The starting design was an antibody Fv directed at thymidylate kinase from the Patescibacteria group. All structures and outcomes described here were computed, and none was tested experimentally.

Target: MKKGVLISFEGGEGSGKTVQIKRLRDRLTKAGKDVVVVREPGGTVISEQIREVLLSPKNIGMAYTTEVLLFQAARAQIFREIVLPSLAAGKVVLMDRSRDSSTVYQGMVRGFGVDLIEGLNELSTKKTYPDLTFLLDVPVETGLERRNHTSKMDRLDMEAREFHEQVRRGYLTLARKNDHHRWVIINSQQSIDAISERIRDEVRARKIV

Starting design: VH: EVQLVESGGGLIQPGGSLRLSCAASGFTINRNTMSWVRQAPGKGLEWVSVIIVDEYTKYADSVKGRFTISRDNSKNTLYLQMSSLRAEDTAVYYCARIVFLADLYWGQGTMVTVSS VL: DIQMTQSPFTLSASVGDRVTITCRASQSISGALNWYQQKPGKAPKLLIYAADDLASGVPSRFSGSESGTDFTLTISSLQPEDFATYYCQQSYSQPQTFGQGTKVEIK

Modelled complex:
């Protein structure tokens, strides 16, 4: 039975994930692939409601355990409703953030411990890993400037600059270990076209679509 | 710049109590995992206690029931309340911000001596 | 708790020597391993994080490596300021436990 392909995009705030996901989707669609694009948290009716709770600046007093569990709840829903069925149908699934965001933000930076958060990720995703993960890496100052000029800041954007520095370093640590050979580090200070070409070349080289 | 400054150490008799303080600057302790680590004279580093986000706490077996880690977010200060002190608790006590990444910072330590 | 077994306890070396210190974790820790240097009367100083990443300002003669649950700190050419005690620490789960330490002494 032919299995679908799961590709995730990770990075700190303002790293350009959304633009690159749209460009890859368009390329794959032109090549005749059946492509599903989703984001975490969100992507289903239930998960979008959870996203509103998670990211609202009104919820600045959210307990960190609540944050952990809400991210995992949104993930559990989108995996069962969309991601897993799409993979079983042979589709290409592009994810704007997934399991690795929780490992970095909560496991590493909030200090819950990597082992705890990976256990929750195993439950929420039914032990499903991306076949390929792109880390779009950009200096924190540049990423926050991009967010301030393009969109409303959310609850996580409002965290101290030091928090975001630790997030970036956490992602680089995961990507440099490159477990299962699934990580690709992309320098997001390049042009949009240069980044898109690198992503296309990596997808082609791995022969997974 | 991140700084951690421990205080409250001193000489105390067995069975006594002390409270150690760790004043933090350059970051906010309320959203960080904080730890106490000790080092007996001529010995290695020993983890003592950690306070994780949402005030979940853990203790080394050697200090459970006798030591309490806490923090006062309004003063940006971490505490270690020590009671029923024993000779083997004699050590330099370090306060540390515990993160996975390289921005881990240690204070200079405060000496606790437990002796008759 | 995850136990960290460090060896040797003491190592005698001369300036210019290649020095190797090992640390074994009691379980997989996914490379979440730090190395610290401590000089007498001073707090520990971070050298290596994530098994093989150099901390800011640390000389390139220091390096770390991993194989399974075995971790190694290497000093490629020992300098006079490197005579100190070295500790490994796992950062995978709480509590973040330490190895016993390795004292590097002048031969």
């Amino acid at each position: 039975m032919k299995k679908g392909v799961l590709i995730s995009f990770e990075g700190g705030e303002g790293s350009g994930k959304t633009v690159q996901i749209k460009r890859l989707r368009d390329r794959l669609t032109k090549a005749g692939k059946d492509v599903v694009v989703v984001r975490e948290p969100g992507g289903t009716v239930i998960s979008e409601q959870i996203r509103e709770v998670l990211l609202s600046p009104k919820n600045i007093g959210m307990a960190y355990t609540t944050e952990v569990l809400l991210f995992q709840a949104a993930r559990a829903q989108i995996f069962r409703e969309i991601v897993l069925p799409s993979l079983a149908a042979g589709k290409v699934v592009l994810m704007d953030r997934s399991r690795d965001s929780s490992t970095v933000y909560q496991g590493m930076v909030r200090g819950f411990g990597v082992d705890l958060i990976e256990g929750l990720n195993e439950l929420s995703t039914k032990k499903t890993y991306p076949d390929l993960t792109f880390l779009l890496d950009v200096p924190v100052e540049t990423g926050l400037e991009r967010r301030n000029h393009t969109s409303k800041m959310d609850r996580l954007d409002m965290e101290a600059r030091e928090f975001h520095e630790q997030v970036r370093r956490g992602y680089l640590t995961l990507a440099r270990k490159n477990d299962h050979h699934r990580w690709v580090i992309i320098n997001s200070q390049q042009s949009i076209d240069a980044i898109s070409e690198r992503i296309r070349d990596e997808v082609r080289a791995r022969k997974i679509v | 710049e991140v700084q951690l400054v421990e205080s409250g150490g001193g000489l105390i008799q067995p069975g006594g109590s002390l409270r150690l303080s760790c004043a933090a600057s350059g970051f906010t302790i309320n959203r960080n995992t904080m730890s106490w680590v000790r080092q007996a004279p001529g010995k290695g580093l020993e983890w003592v206690s950690v306070i994780i986000v949402d005030e979940y706490t853990k203790y080394a077996d050697s200090v459970k029931g006798r030591f309490t880690i806490s923090r006062d977010n309004s003063k940006n200060t971490l505490y270690l309340q020590m009671s029923s002190l024993r000779a083997e608790d004699t050590a330099v006590y370090y306060c540390a911000r515990i993160v996975f990444l390289a921005d881990l910072y240690w204070g200079q330590g405060t000496m606790v001596t437990v002796s008759s | 708790d995850i136990q960290m077994t460090q060896s040797p306890f003491t190592l005698s070396a001369s300036v210019g020597d290649r020095v190797t210190i090992t640390c074994r974790a009691s379980q997989s820790i996914s490379g979440a391993l730090n190395w610290y240097q401590q000089k007498p009367g001073k707090a520990p100083k971070l050298l290596i994080y994530a098994a093989d990443d150099l901390a800011s300002g640390v000389p390139s003669r220091f390096s770390g490596s991993e194989s399974g649950t075995d971790f190694t700190l290497t000093i490629s050419s020992l300098q006079p300021e490197d005579f100190a005690t070295y500790y490994c620490q796992q950062s995978y789960s709480q509590p973040q436990t330490f190895g016993q330490g390795t004292k590097v002494e002048i031969k």

Heavy- and light-chain residues carry the prefixes H: and L:, target residues carry none, and numbering is sequential along each chain.

The Fv sat across several helices and their adjoining loops. CDR-H1 and CDR-H2 met the region around Y64, while CDR-H3 lay against M108, Q166, R169 and T173 and formed salt bridges with E162 and R169. Acidic light-chain residues paired with R176 and K177, and CDR-L3 rested on V114 and D115. This design was the first incumbent, the best design so far, on which each trial was built and against which it was compared.

## Trial 1: H:I52->F and L:Y92->H

H:I52 in CDR-H2 grazed G111, while L:Y92 in CDR-L3 lay against V114 and D115, with a backbone hydrogen bond to V114. The double variant was predicted to engage the target less strongly than the incumbent. It could not be placed reliably, and neither mutation could be singled out as the cause.

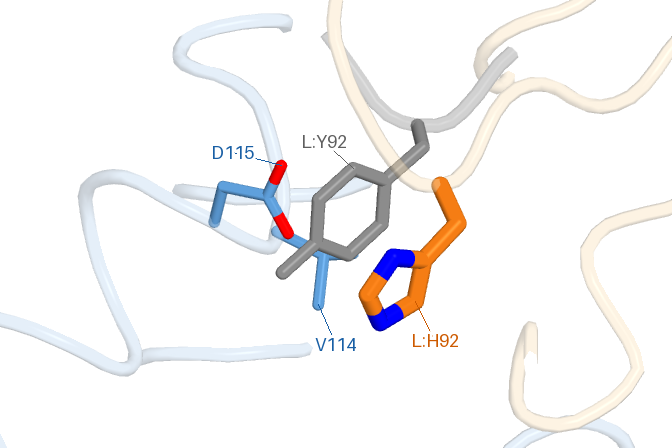
L:Y92->H beside V114 and D115, with the old side chain in gray, the new one in orange and target residues in blue. Each close-up shows one of several predicted models, with close polar atoms joined by dashes; the text counts only contacts that most of the models share.

## Trial 2: L:Y92->F

This mutation removed only the hydroxyl from the ring lying against V114 and D115. Introducing it left predicted affinity about the same, and the incumbent stayed. Phenylalanine kept the packing and the backbone hydrogen bond, suggesting that the hydroxyl was dispensable. Elsewhere, L:Y49 lost contact with R169.

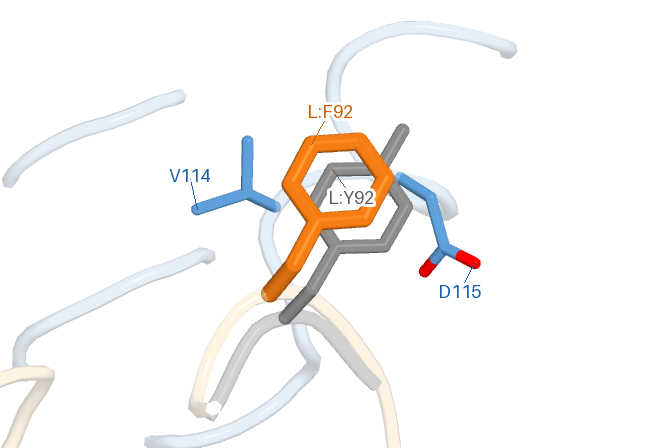
L:Y92->F beside V114 and D115.

## Trial 3: H:D54->L

H:D54 in CDR-H2 nestled against A63 and Y64, hydrogen-bonding to the backbone of Y64 and T65 and to the T65 side chain. With leucine there, predicted binding was compromised. No dependable pose emerged, plausibly because a hydrocarbon side chain cannot accept those hydrogen bonds.

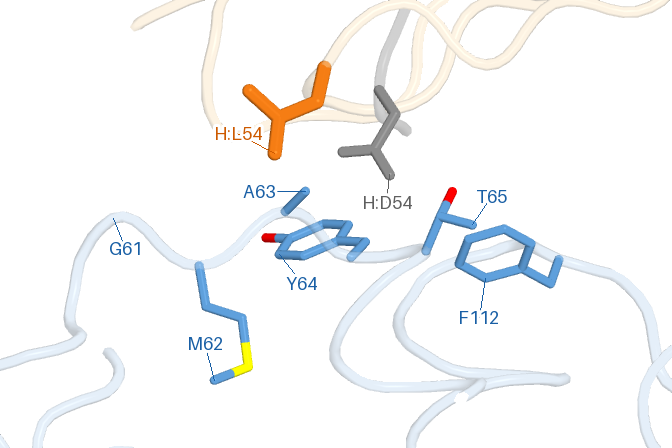
H:D54->L with the G61 to T65 stretch and F112.

## Trial 4: L:S93->I

L:S93 in CDR-L3 rested against D115. The mutation probably left the Fv binding less tightly, according to the model. The variant's placement was uncertain; a larger, branched, nonpolar group may be a poor neighbour for a carboxylate.

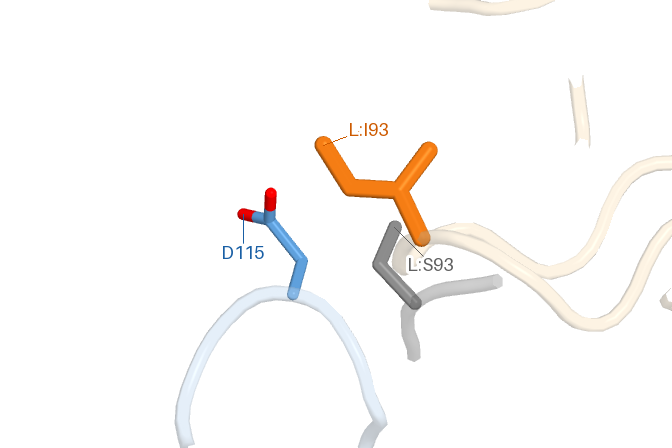
L:S93->I beside D115.

## Trial 5: H:I52->L

H:I52, in marginal contact with G111, was exchanged for its isomer. According to the prediction, the variant bound worse than the incumbent. It had no reliable pose, and so slight an original contact did not explain the loss.

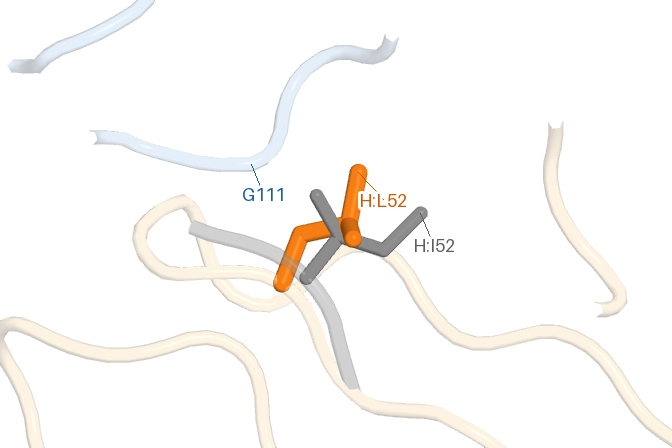
H:I52->L near G111, with the variant laid onto the earlier design's pose.

## Trial 6: H:V99->F

H:V99 in CDR-H3 lay against Q166, a helix residue. With phenylalanine, the Fv was expected to bind much more strongly, and this variant became the incumbent.

The ring still met Q166, but other contacts changed. H:I52 and H:L101 closed on G111 and the H:F100 backbone hydrogen-bonded to Q166, while H:R31 lost its hold on Y64. The gain may therefore have come from a reseating of the loops more than from the ring's own contact.

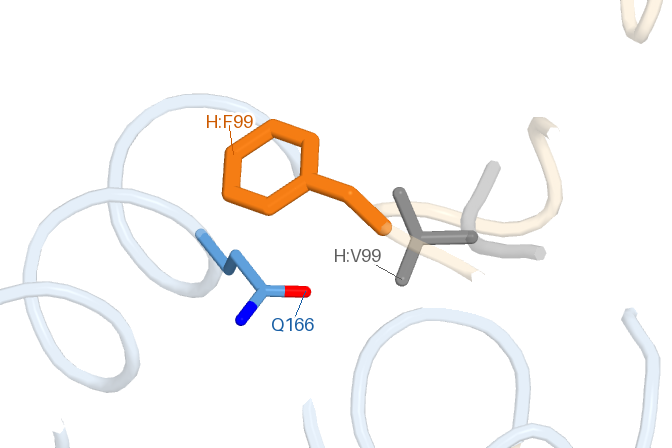
H:V99->F beside Q166.

## Trial 7: H:I52->L

The leucine mutation was repeated in the new incumbent, where H:I52 sat against both G111 and F112. The variant was predicted to engage the target far less strongly. Again no trustworthy pose was found. Since size and hydrophobicity were conserved, isoleucine's branching next to the backbone probably mattered, either for fit or for the shape of CDR-H2.

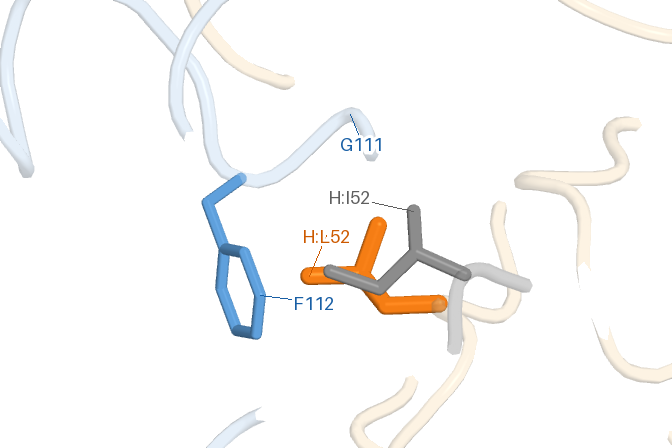
H:I52->L near G111 and F112, with the variant laid onto the earlier design's pose.

## Trial 8: H:G26->S and H:T33->M

In CDR-H1, H:G26 skimmed R155, and H:T33 lightly touched R110 and G111. Introducing both mutations sharply lowered predicted affinity.

Serine made no persistent contact, whereas methionine pressed against G111. H:F99 reached E162, but H:I52 and H:L101 lost G111, and L:S93 lost D115. Methionine may have crowded its neighbours off the target loop, although an effect of replacing the flexible glycine could not be excluded.

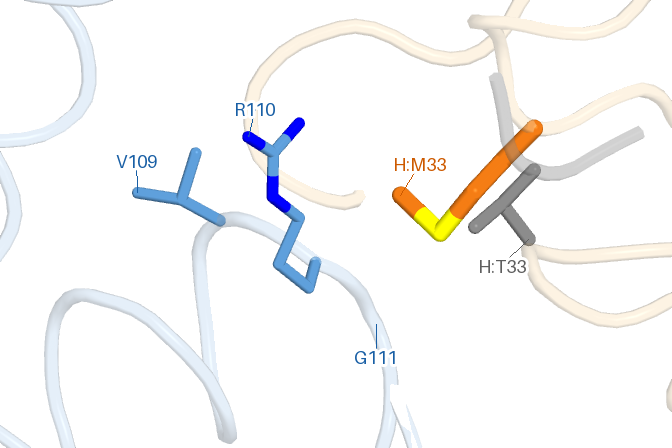
H:T33->M beside V109, R110 and G111.

## Trial 9: H:L101->T

H:L101 in CDR-H3 contacted M108 and G111. With threonine, predicted binding was essentially untouched, and the incumbent was retained. The smaller residue only brushed R169 and T173, and L:S93 lost D115. However, H:V53 gained R110, and H:Y56 met F112 and hydrogen-bonded to T65, which may have offset the losses.

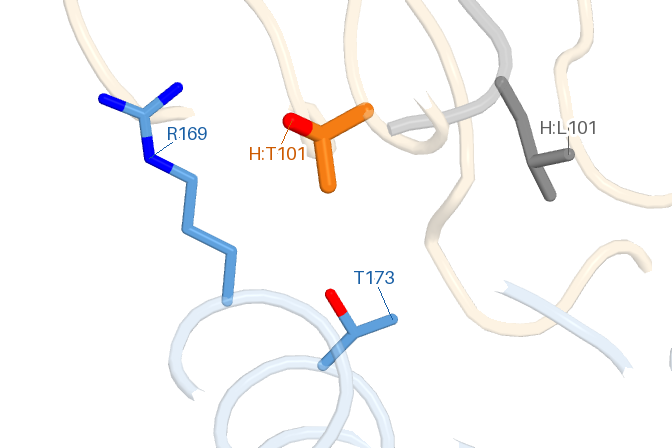
H:L101->T near R169 and T173, with the old binder laid onto the new pose.

## Trial 10: H:D54->E and H:R97->N

H:D54 held its hydrogen bonds at Y64 and T65, and H:R97 in CDR-H3 formed a salt bridge with E162. Together, the mutations left the Fv binding far less tightly in the prediction. No credible pose was obtained. Lengthening the acid and removing the positive charge could each have disturbed a polar anchor, but this trial did not separate them.

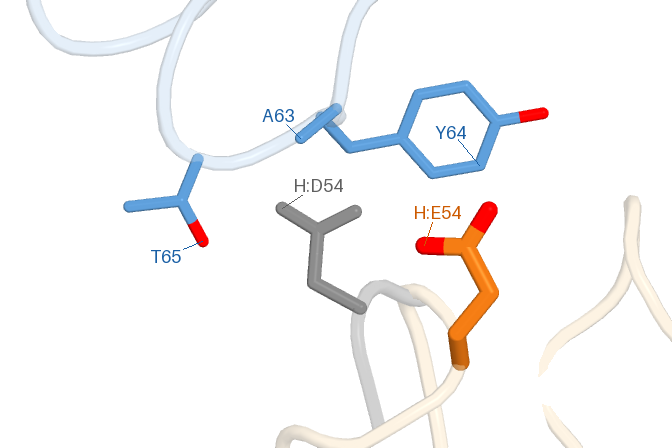
H:D54->E beside A63, Y64 and T65.

## Trial 11: H:F100->L

H:F100 in CDR-H3 lay against M108, R169 and G170, with a backbone hydrogen bond to Q166. According to the prediction, the leucine variant bound better, and it became the incumbent.

Leucine fitted against M108, Q166 and R169 without that hydrogen bond. H:V53 gained contact with R110, while L:Y49 lost R169. A smaller, nonplanar hydrophobic side chain may have settled more easily between these target helices.

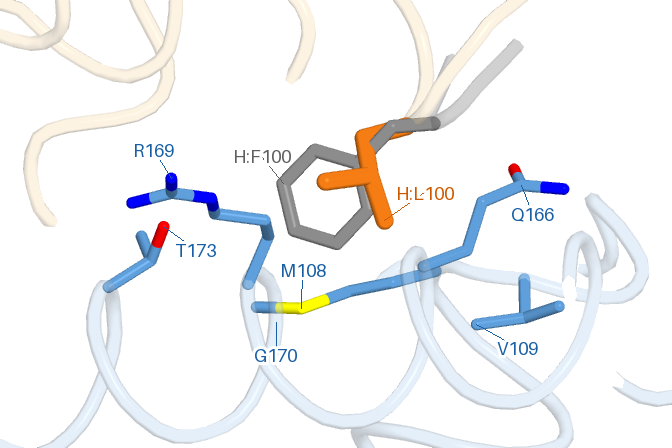
H:F100->L among M108, V109, Q166, R169, G170 and T173.

## Trial 12: H:I52->W

This mutation put a large indole where H:I52 met G111 and F112. So altered, the Fv was expected to bind much less strongly. Its position on the target was unresolved, consistent with a site that needed isoleucine's particular shape.

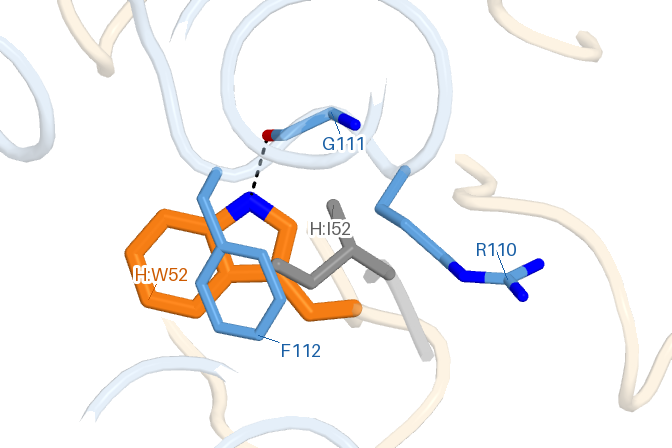
H:I52->W beside R110, G111 and F112.

## Trial 13: H:D54->E

Here H:D54, which contacted A63 and hydrogen-bonded to Y64 and T65, was lengthened with no accompanying mutation. The variant was predicted to engage the target less strongly than the incumbent. Glutamate reproduced all of aspartate's contacts, so these did not explain the difference. The longer, more flexible side chain may have cost more to hold in place.

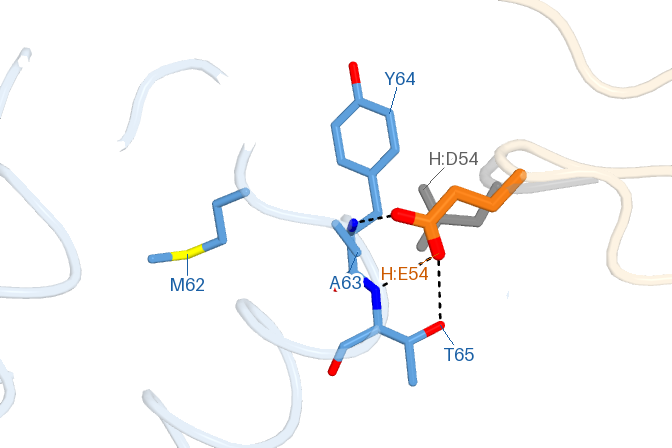
H:D54->E beside M62, A63, Y64 and T65.

## Trial 14: L:A32->F

L:A32 in CDR-L1 had no lasting contact with the target. Introducing phenylalanine raised predicted affinity, and the variant became the incumbent. The ring reached M108, V114 and K177, and the backbone of neighbouring L:G31 gained a hydrogen bond to K177. It apparently covered a largely nonpolar patch that alanine was too short to reach.

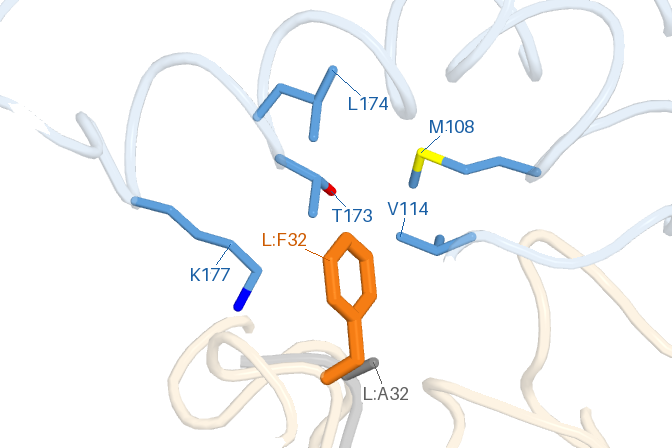
L:A32->F among M108, V114, T173, L174 and K177.

## Trial 15: H:F99->L and L:Q94->Y

H:F99 lay against Q166, and L:Q94 in CDR-L3 hydrogen-bonded to the G111 backbone. With both mutations, predicted binding was improved, and both were carried forward.

Leucine only grazed Q166, while tyrosine preserved the bond to G111. These contacts did not account for the gain, and neither mutation could be credited alone. An aromatic ring at H:99 appeared not to be essential.

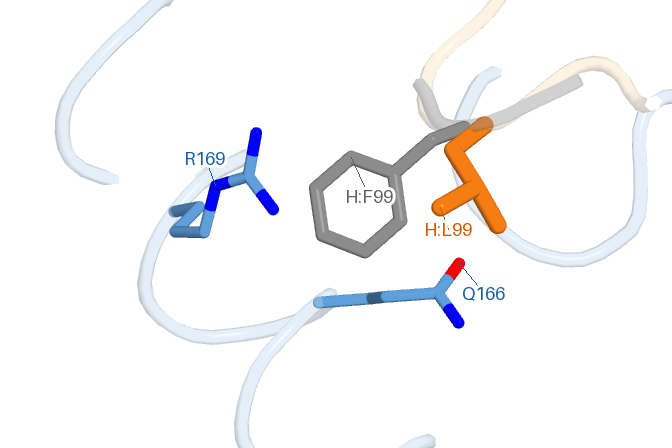
H:F99->L near Q166 and R169.

## Trial 16: H:T33->K

H:T33 lay at the edge of contact with R110 and G111. The model indicated that lysine left the Fv binding less tightly.

Lysine hydrogen-bonded to the V109 backbone and lay along R110 and G111, while H:L99 closed on Q166 and H:L101 on G111. However, H:R31 no longer rested against Y64, nor L:F32 against K177. As with methionine, a long side chain here may have disturbed packing elsewhere, and a positive charge beside R110 may have added a penalty.

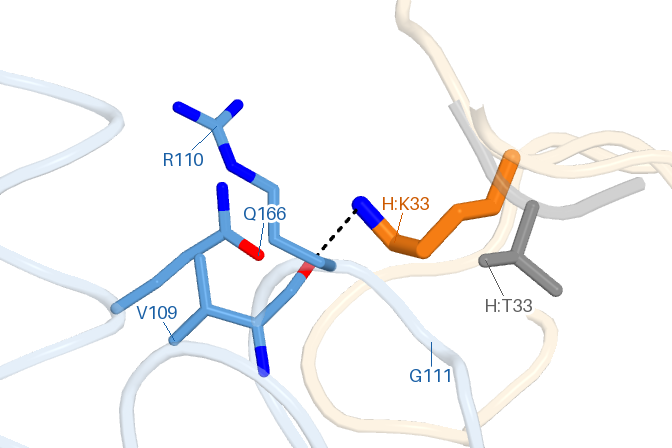
H:T33->K with V109, R110, G111 and Q166.

## Trial 17: H:V53->I

H:V53 in CDR-H2 sat against Y64, R110 and F112. According to the prediction, the isoleucine variant bound about as well as the incumbent, which was retained. Its contacts were the same, suggesting that the extra carbon was accommodated without adding useful packing.

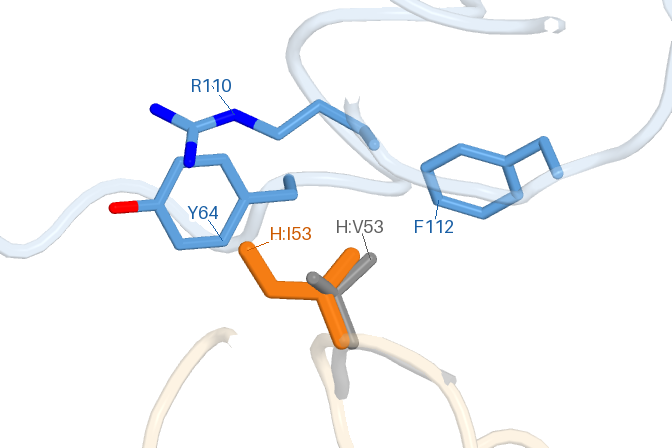
H:V53->I among Y64, R110 and F112.

## Final design and target preferences

The best design was that of trial 15, carrying H:V99->L, H:F100->L, L:A32->F and L:Q94->Y. It was predicted to bind far better than the starting design, with a confidently modelled interface.

Final design: VH: EVQLVESGGGLIQPGGSLRLSCAASGFTINRNTMSWVRQAPGKGLEWVSVIIVDEYTKYADSVKGRFTISRDNSKNTLYLQMSSLRAEDTAVYYCARILLLADLYWGQGTMVTVSS VL: DIQMTQSPFTLSASVGDRVTITCRASQSISGFLNWYQQKPGKAPKLLIYAADDLASGVPSRFSGSESGTDFTLTISSLQPEDFATYYCQQSYSYPQTFGQGTKVEIK

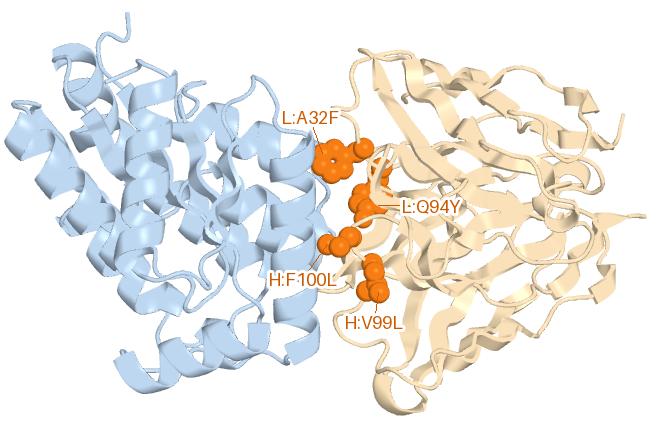
The whole final complex, with the target in pale blue, the binder in pale orange and side chains that differ from the start as orange spheres.

The predictions favored hydrophobic coverage around M108, with leucine at H:100 and phenylalanine at L:32, the latter also reaching V114, L174 and K177. Nearby, leucine at H:99 was favored together with tyrosine at L:94, which hydrogen-bonded to the G111 backbone. The G111 and F112 loop was best met by isoleucine at H:52, and the Y64 and T65 site by a short acid, aspartate, at H:54. V114 and D115 suited tyrosine or phenylalanine at L:92, with a small polar serine at L:93. H:53 accepted valine or isoleucine, and H:101 leucine or threonine.

Complementary charges surrounded this core, pairing H:R31 with E159, H:R97 with E162, L:D53 with R176 and L:E66 with K177, although none was tested in isolation. The predictions argued against replacing H:I52 or H:D54, even with close relatives, against a bulky nonpolar residue at L:93, and against long side chains at H:33, even when these added contacts of their own.